Side-chain swaps in a minibinder against a Leptospira transporter

The target is a transporter from Leptospira, or possibly one domain of it.

Target sequence: MNFKLRSFFILFAFSVFVASSIEPKNKTNSPPKVSGYELVSNPSAAFGKTIQISGTVSEILYKGNSIRFLVYFSGKPVALDSDSSSLISNVQVGSYVSVCGFYLKDRELKSNGVPTSMPFILVDSPDCR

Starting binder: SRADQEFVEKAKKFTSDKDLVAAVKEQAGKLSRAQKESLLFALIAEWQKEDNANVLLAIRVVYRTLKAE

Computed backbone of the complex, before any changes:
């Protein structure tokens, strides 16, 4: 009986992707804020983690039933992909965003028409709630 | 696992986002938490090979299912 309670505490508080791979047990209710510089410099350290990331939108790659856009950190892009209706409706080049999601992998996408390898973040929450 | 790969190939064939979401939810509902995690990683591995919109949608649904538990 007590073993079920301990197991539920560990898994219930965070996304399973984070809990399956790497989960900081002492984190608050918000995912860790990760500098985009850290992400572009060492993306493998972010694998399996739900993160908060913030920045100014530099380019919109796709807008429809989802939105895919780029944010730059020290001249290097990060791609974000969201199905949030608020982001789809409101995001434009120059918008400041602060979102939560998780790193899937690096992917080659066009940045100003140039194929560029960049971290790819699947946005879960448009306001980290 | 072989069941995970069978589902990944099935997911790629859907022509309706609504039907795909329903199929992913039905599959995830059959699975333990550990099995849902296994499916998630299989979907991510497939997405890493090819930027497939169906696979990305399936990833989003499984992730949200796991987060809600």
């Amino acid at each position: 009986m007590n073993f079920k309670l301990r197991s539920f505490f560990i898994l219930f508080a965070f996304s399973v992707f984070v809990a399956s791979s790497i989960e900081p047990k002492n984190k608050t209710n918000s995912p860790p804020k990760v500098s985009g510089y850290e992400l572009v410099s060492n993306p493998s350290a972010a694998f399996g983690k739900t993160i908060q990331i913030s920045g100014t939108v530099s380019e919109i790659l796709y807008k429809g039933n989802s939105i895919r856009f780029l944010v730059y950190f020290s001249g290097k892009p990060v791609a974000l992909d969201s199905d949030s209706s608020s982001l789809i409706s409101n995001v434009q080049v120059g918008s400041y965003v602060s979102v939560c999601g998780f790193y899937l992998k690096d992917r080659e996408l066009k940045s100003n028409g140039v194929p560029t390898s960049m971290p790819f973040i699947l946005v879960d929450s448009p306001d980290c709630r | 696992s072989r069941a995970d790969q069978e589902f990944v190939e099935k997911a790629k064939k859907f022509t309706s986002d609504k039907d795909l979401v329903a199929a992913v939810k039905e599959q995830a509902g059959k699975l333990s938490r550990a099995q849902k995690e296994s499916l998630l990683f299989a979907l991510i591995a497939e997405w890493q090979k090819e930027d497939n919109a169906n696979v990305l949608l399936a990833i989003r649904v499984v992730y949200r299912t796991l987060k809600a538990e």

Every structure here is computed, and every statement about binding is a prediction from a modelled interface rather than a measurement.

Round 1. As far as predicted binding goes, swapping the binder's phenylalanine 41 to tyrosine and aspartate 51 to threonine is highly detrimental. In the starting design, Phe41 rests against target Phe17 and Phe47, while Asp51 forms a salt bridge with target Arg68. The variant has no reliable placement on the target. The added hydroxyl or the lost charge could be responsible, and the starting design remains the current lead.

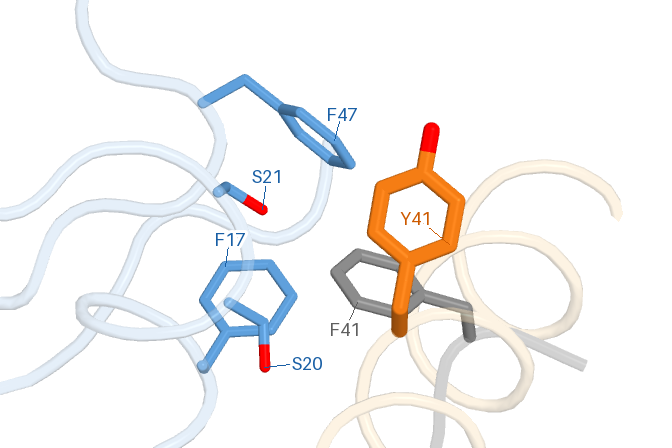
Phenylalanine 41 to tyrosine, overlaid on the earlier pose near target Phe17 and Phe47, with the old side chain gray, the new one orange and target residues blue. Throughout, dashed lines are the polar contacts of just the one model drawn; some don't hold up in repeat predictions, and the text doesn't count them.

Round 2. Changing arginine 60 to phenylalanine in the binder greatly weakens predicted binding. From helix 4, Arg60 pairs with target Asp81 and Asp83, lies against Leu122 and hydrogen-bonds to the backbone of Val123. A phenyl ring offers neither charge nor hydrogen-bond donors to this acidic patch, which probably explains why no convincing complex emerges.

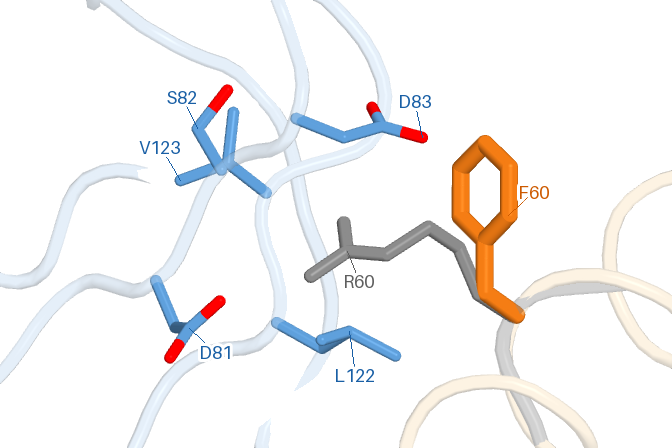
Arginine 60 to phenylalanine, overlaid on the earlier pose near target Asp81, Asp83 and Leu122.

Round 3. If the binder takes isoleucine 44 to phenylalanine and aspartate 51 to glutamate, it is expected to bind far less strongly. Ile44, on helix 3, sits against target Leu104 in the current lead, but the variant's position is uncertain. Both swaps keep the general chemistry while enlarging the side chain, so a poor fit at either site is plausible.

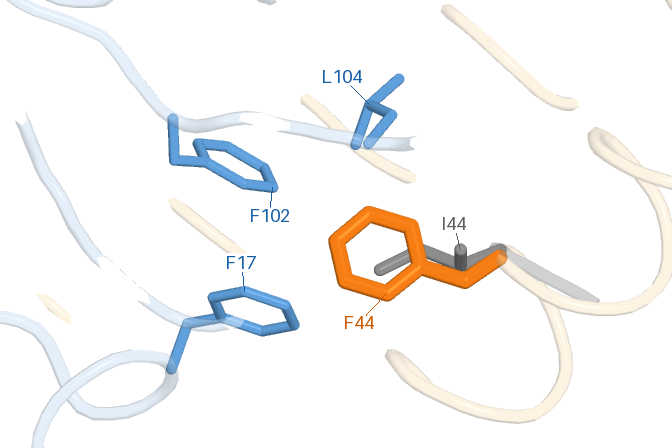
Isoleucine 44 to phenylalanine, overlaid on the earlier pose near target Phe17, Phe102 and Leu104.

Round 4. For modelled binding, glutamate 37 to leucine with arginine 60 to glycine is very harmful. The swaps remove the groups that hydrogen-bond to target Ser20 and pair with target Asp81 and Asp83, and no dependable pose remains. Round 2 makes the loss of Arg60 the likelier cause, and glycine may also loosen helix 4.

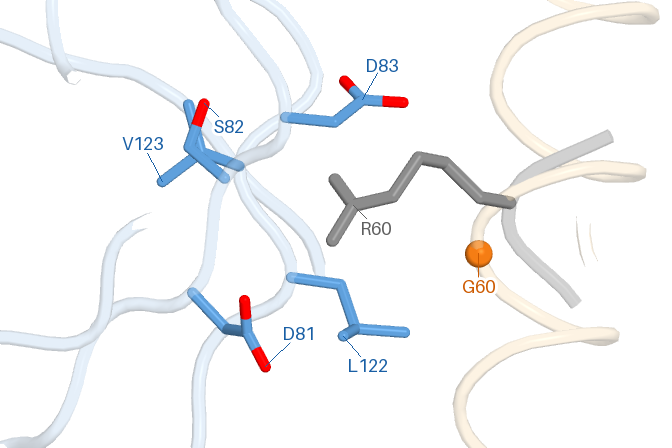
Arginine 60 to glycine, with target Asp81, Asp83, Leu122 and Val123.

Round 5. Swapping aspartate 51 to tyrosine and tyrosine 63 to glycine sharply weakens predicted binding. The binder gives up the loop charge facing target Arg68, along with a helix 4 side chain that hydrogen-bonds to target Thr50 and covers Phe102. The variant cannot be placed with confidence, and the two losses cannot be weighed separately.

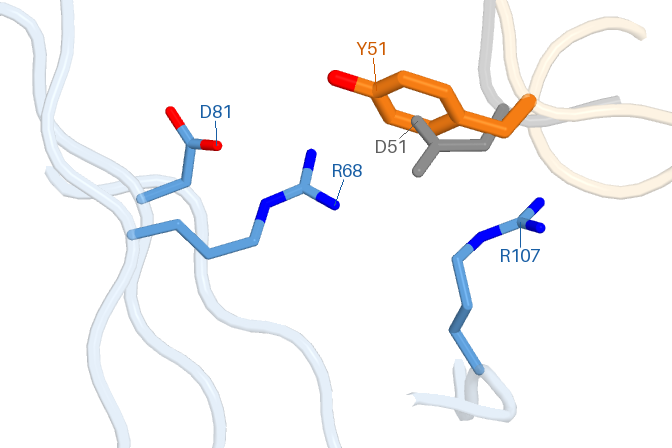
Aspartate 51 to tyrosine, overlaid on the earlier pose near target Arg68, Asp81 and Arg107.

Round 6. With tryptophan 47 changed to phenylalanine, the binder is expected to bind more strongly. The smaller ring on helix 3 keeps its contacts with target Leu104, Lys105 and Phe120, while its backbone hydrogen bond moves from target Arg107 to Lys105. Binder Asp51 exchanges target Arg68 for salt bridges with Lys105 and Arg107, and binder Gln48 gains a hydrogen bond to the backbone of target Leu104. Less bulk seems to let the neighbouring residues settle better along this target strand. The variant becomes the current lead.

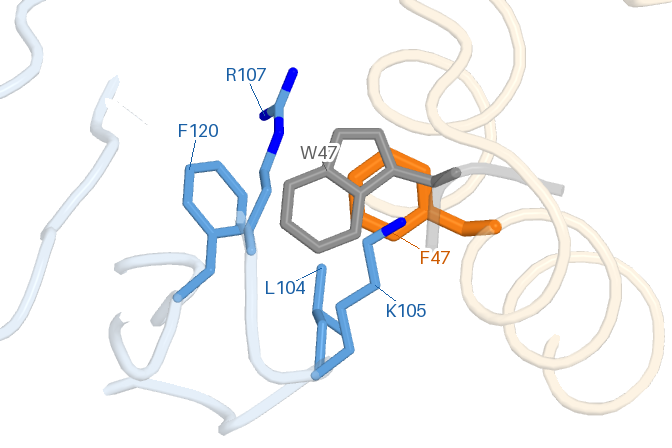
Tryptophan 47 to phenylalanine, with target Leu104, Lys105, Arg107 and Phe120.

Round 7. As far as computed binding goes, phenylalanine 41 to asparagine with leucine 66 to phenylalanine is detrimental. In the current lead, Phe41 meets target Phe14 and Leu66 meets target Ile22, but neither replacement keeps a lasting contact. The binder shifts, and its Ile44 leaves target Leu104. Lost nonpolar packing is a reasonable explanation, although either swap could cause it.

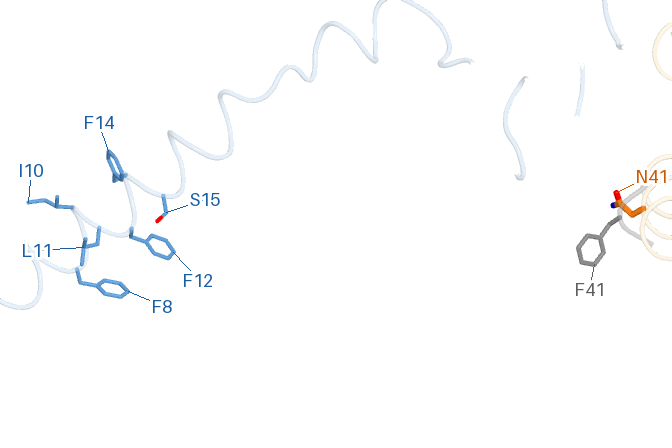
Phenylalanine 41 to asparagine, with target Leu11, Phe14 and Ser15.

Round 8. Changing arginine 33 to lysine and phenylalanine 41 to arginine leaves predicted binding about as it is. Arg33 only grazes target Ile22 and Pro24, Phe41 lies against target Phe14, and neither new residue finds a steady partner. The pose shifts, and binder Tyr63 moves its hydrogen bond from target Thr50 to Asp124. The contacts do not explain why losing the ring costs so little here. Neither swap is kept.

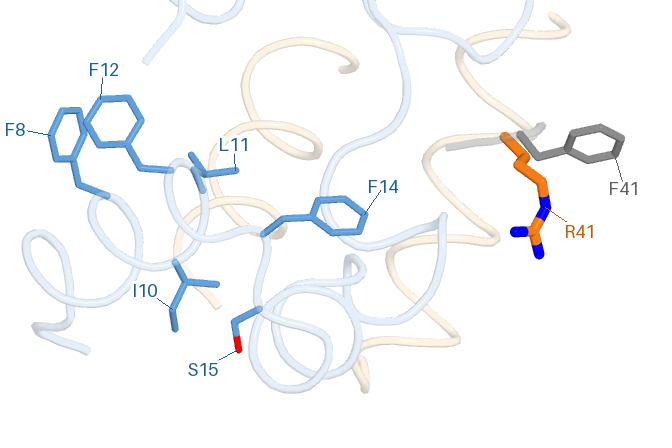
Phenylalanine 41 to arginine, with target Leu11, Phe14 and Ser15.

Round 9. If the binder takes lysine 25 to tyrosine and alanine 28 to leucine, it is predicted to bind more strongly. Both positions lie on helix 2, without lasting target contact before or after. Elsewhere, binder Glu69 gains a backbone-to-backbone hydrogen bond with target Lys25. The new side chains may improve the binder's own packing, but the contacts give no direct explanation. Both swaps pass into the current lead.

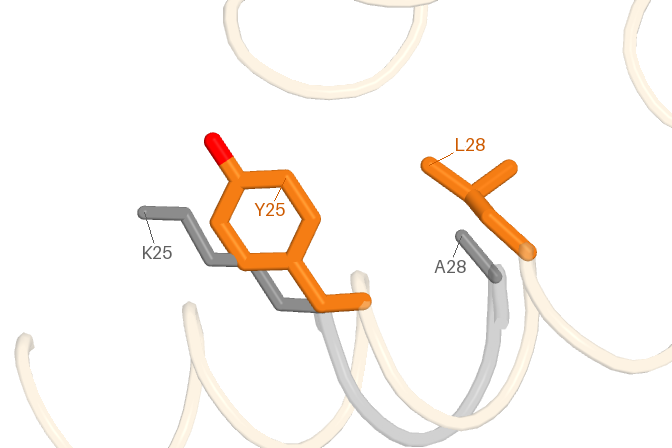
Lysine 25 to tyrosine and alanine 28 to leucine, with no target residue close enough to draw.

Round 10. For predicted binding, leucine 56 to proline with arginine 60 to phenylalanine is severely detrimental. Leu56 normally touches target Phe120 and Arg60 pairs with target Asp81, whereas the variant has no trustworthy pose. Phe60 alone is damaging in round 2, and proline, which lacks a backbone amide hydrogen, may further disturb helix 4.

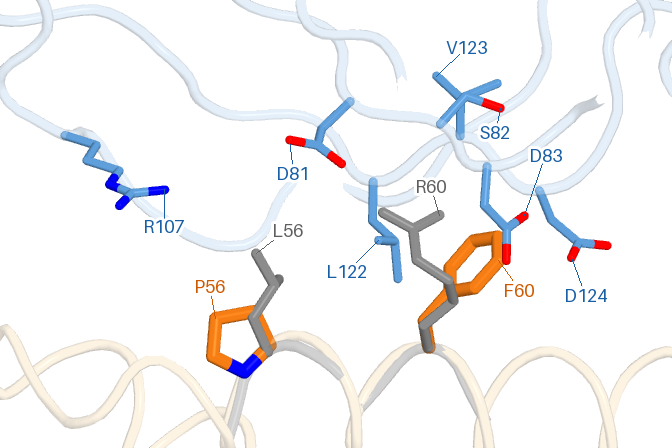
Leucine 56 to proline and arginine 60 to phenylalanine, overlaid on the earlier pose near target Asp81, Asp83, Arg107 and Leu122.

Round 11. Returning the binder's phenylalanine 47 to tryptophan greatly weakens modelled binding. The backbone hydrogen bond moves back from target Lys105 to Arg107, and binder Asp51 regains target Arg68. As the pose shifts, binder Phe41 loses target Phe47 and Phe102, and binder Ile44 also loses target Phe47. In agreement with round 6, the larger ring appears to alter the seating of helix 3 well beyond its own site.

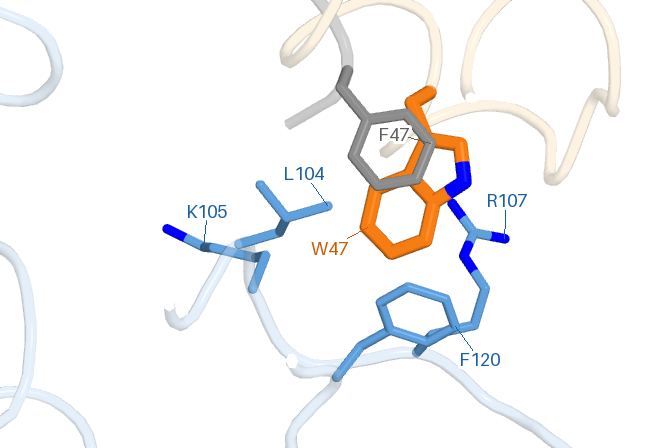
Phenylalanine 47 to tryptophan, with target Leu104, Lys105, Arg107 and Phe120.

Round 12. With glutamate 37 changed to valine and glutamine 48 to arginine, the binder is expected to bind more strongly. Glu37 touches target Val18, while Val37 touches both Val18 and Ala19, a nonpolar stretch of helix that should suit it better than a carboxylate. Arg48, like Gln48, hydrogen-bonds to the backbone of target Leu104 and lies along Lys105. Binder Arg33 also gains a hydrogen bond to the backbone of target Ala19. The pair enters the current lead, with neither swap's share established.

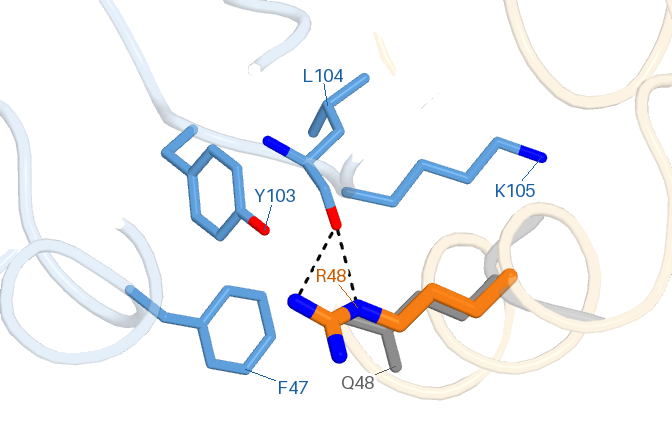
Glutamine 48 to arginine, with target Phe47, Tyr103, Leu104 and Lys105.

Round 13. As far as predicted binding goes, phenylalanine 41 to methionine is highly detrimental. Phe41 now nestles among target Val18, Phe47, Gly48 and Phe102. Met41 keeps Val18 but otherwise turns to target Leu11 and Phe14, while binder Arg33 and Val37 lose their hold on target Ala19. A flexible chain, although hydrophobic, apparently cannot replace a flat ring in this aromatic cluster.

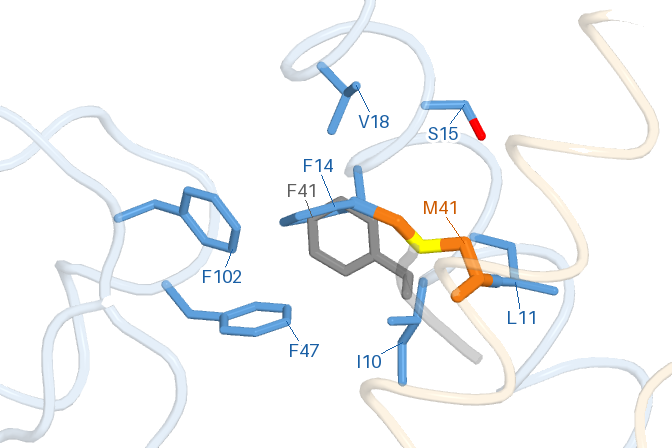
Phenylalanine 41 to methionine, with target Leu11, Phe14, Val18, Phe47 and Phe102.

Round 14. Swapping phenylalanine 41 to tyrosine and arginine 48 to glutamine weakens computed binding. Tyr41 retains target Val18 and Phe47 but loses Gly48 and Phe102. Gln48 keeps the hydrogen bond to target Leu104 but no longer rests on Lys105, and binder Ile59 parts from Leu104. The hydroxyl may fit the nonpolar cluster poorly, though the reversal at position 48 could also contribute.

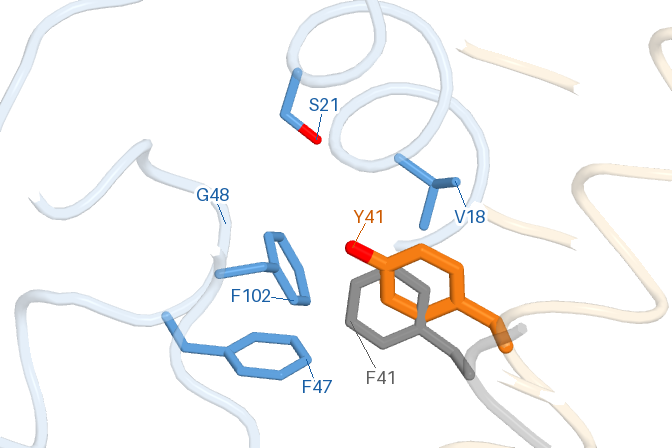
Phenylalanine 41 to tyrosine, with target Val18, Phe47, Gly48 and Phe102.

Round 15. If the binder's phenylalanine 47 is swapped to glutamine, it is predicted to bind far less strongly. The ring lies against target Leu104, Lys105 and Phe120, and with an amide in its place no credible complex is found. Taken with the tryptophan results, this suggests that the site selects for both nonpolar character and size.

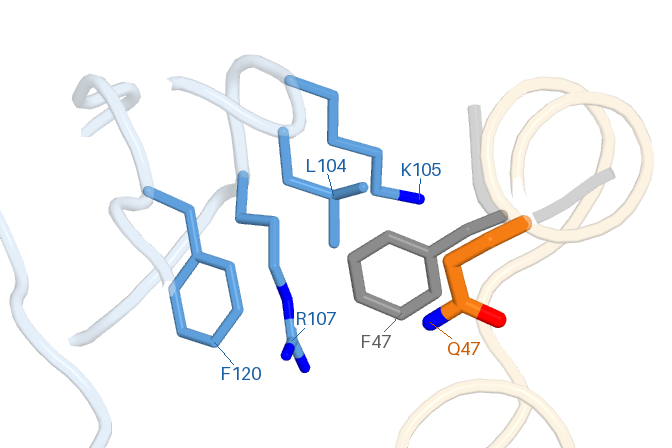
Phenylalanine 47 to glutamine, with target Leu104, Lys105, Arg107 and Phe120.

Round 16. For modelled binding, leucine 40 to lysine is very harmful. Leu40, on helix 3, only brushes target Ile22, and Lys40 has no steady partner. Yet the binder moves, separating its Val37 from target Ala19 and its Phe41 from target Val18. So light a contact hardly explains the loss, and the leucine may instead support the binder's own helix packing.

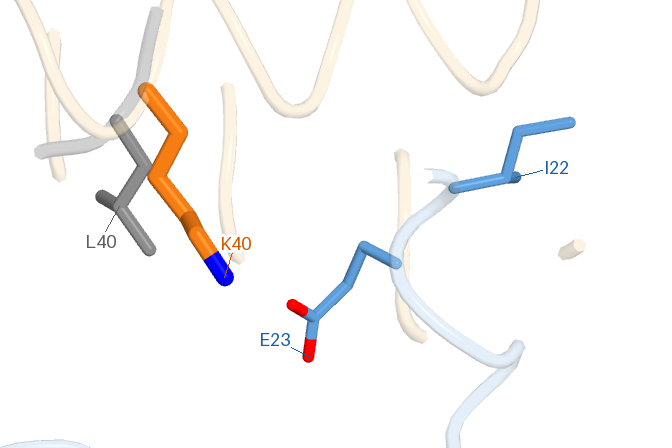
Leucine 40 to lysine, with target Ile22 and Glu23.

Round 17. Changing phenylalanine 41 to asparagine and glutamate 69 to tryptophan greatly weakens predicted binding. Asn41 keeps none of the ring's contacts with target Val18, Phe47, Gly48 and Phe102, and the terminal Trp69 loses the glutamate's faint contact with target Glu23 and Lys25. The pose shifts, pulling binder Val37 off target Val18 and Ala19. Round 13 points to the missing Phe41, although Trp69 is not tested alone.

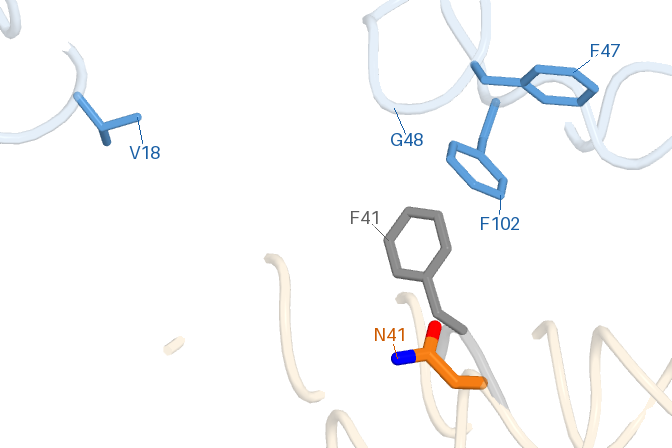
Phenylalanine 41 to asparagine, with target Val18, Phe47, Gly48 and Phe102.

The best design overall is the lead from round 12, which has a confidently modelled interface and is predicted to bind far better than the start. It carries lysine 25 to tyrosine, alanine 28 to leucine, glutamate 37 to valine, tryptophan 47 to phenylalanine and glutamine 48 to arginine.

Final binder: SRADQEFVEKAKKFTSDKDLVAAVYEQLGKLSRAQKVSLLFALIAEFRKEDNANVLLAIRVVYRTLKAE

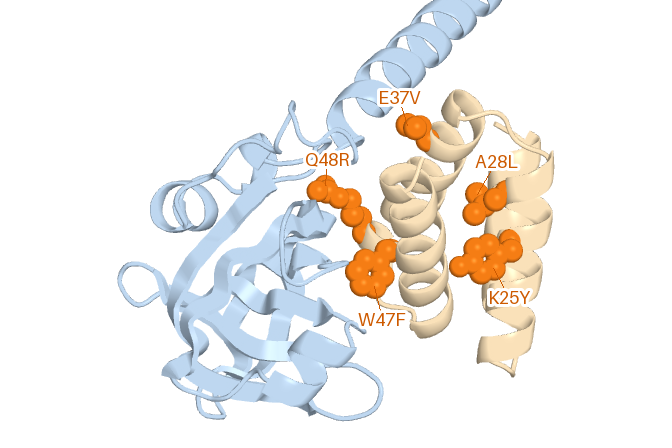
The final complex, with the target pale blue, the binder pale orange and the side chains that differ from the start as orange spheres.

The predictions favor a binder whose helix 3 presents closely fitted nonpolar side chains. Position 47 prefers phenylalanine against target Leu104, Lys105 and Phe120. Position 41 prefers phenylalanine once it is seated, with binder Ile44, against target Phe47 and Phe102, although an earlier lead tolerates arginine there alongside Lys33. Val37, facing target Val18 and Ala19, and Arg48, at the backbone of target Leu104, are favored as a pair, as are Tyr25 and Leu28 away from the interface.

Around this core, the models favor complementary charges: binder Asp51 toward target Lys105 and Arg107, and binder Arg60, Arg64 and Lys67 toward the patch of target Asp81, Asp83 and Asp124. Binder Tyr63 adds ring packing and a hydrogen bond to target Thr50. Of these positions, only 60 is tested alone.

The predictions argue most directly against tryptophan or glutamine at 47, methionine at 41, lysine at 40 and phenylalanine at 60. Replacing Asp51 or putting glycine or proline into helix 4 also looks unfavorable, though that evidence comes only from paired swaps.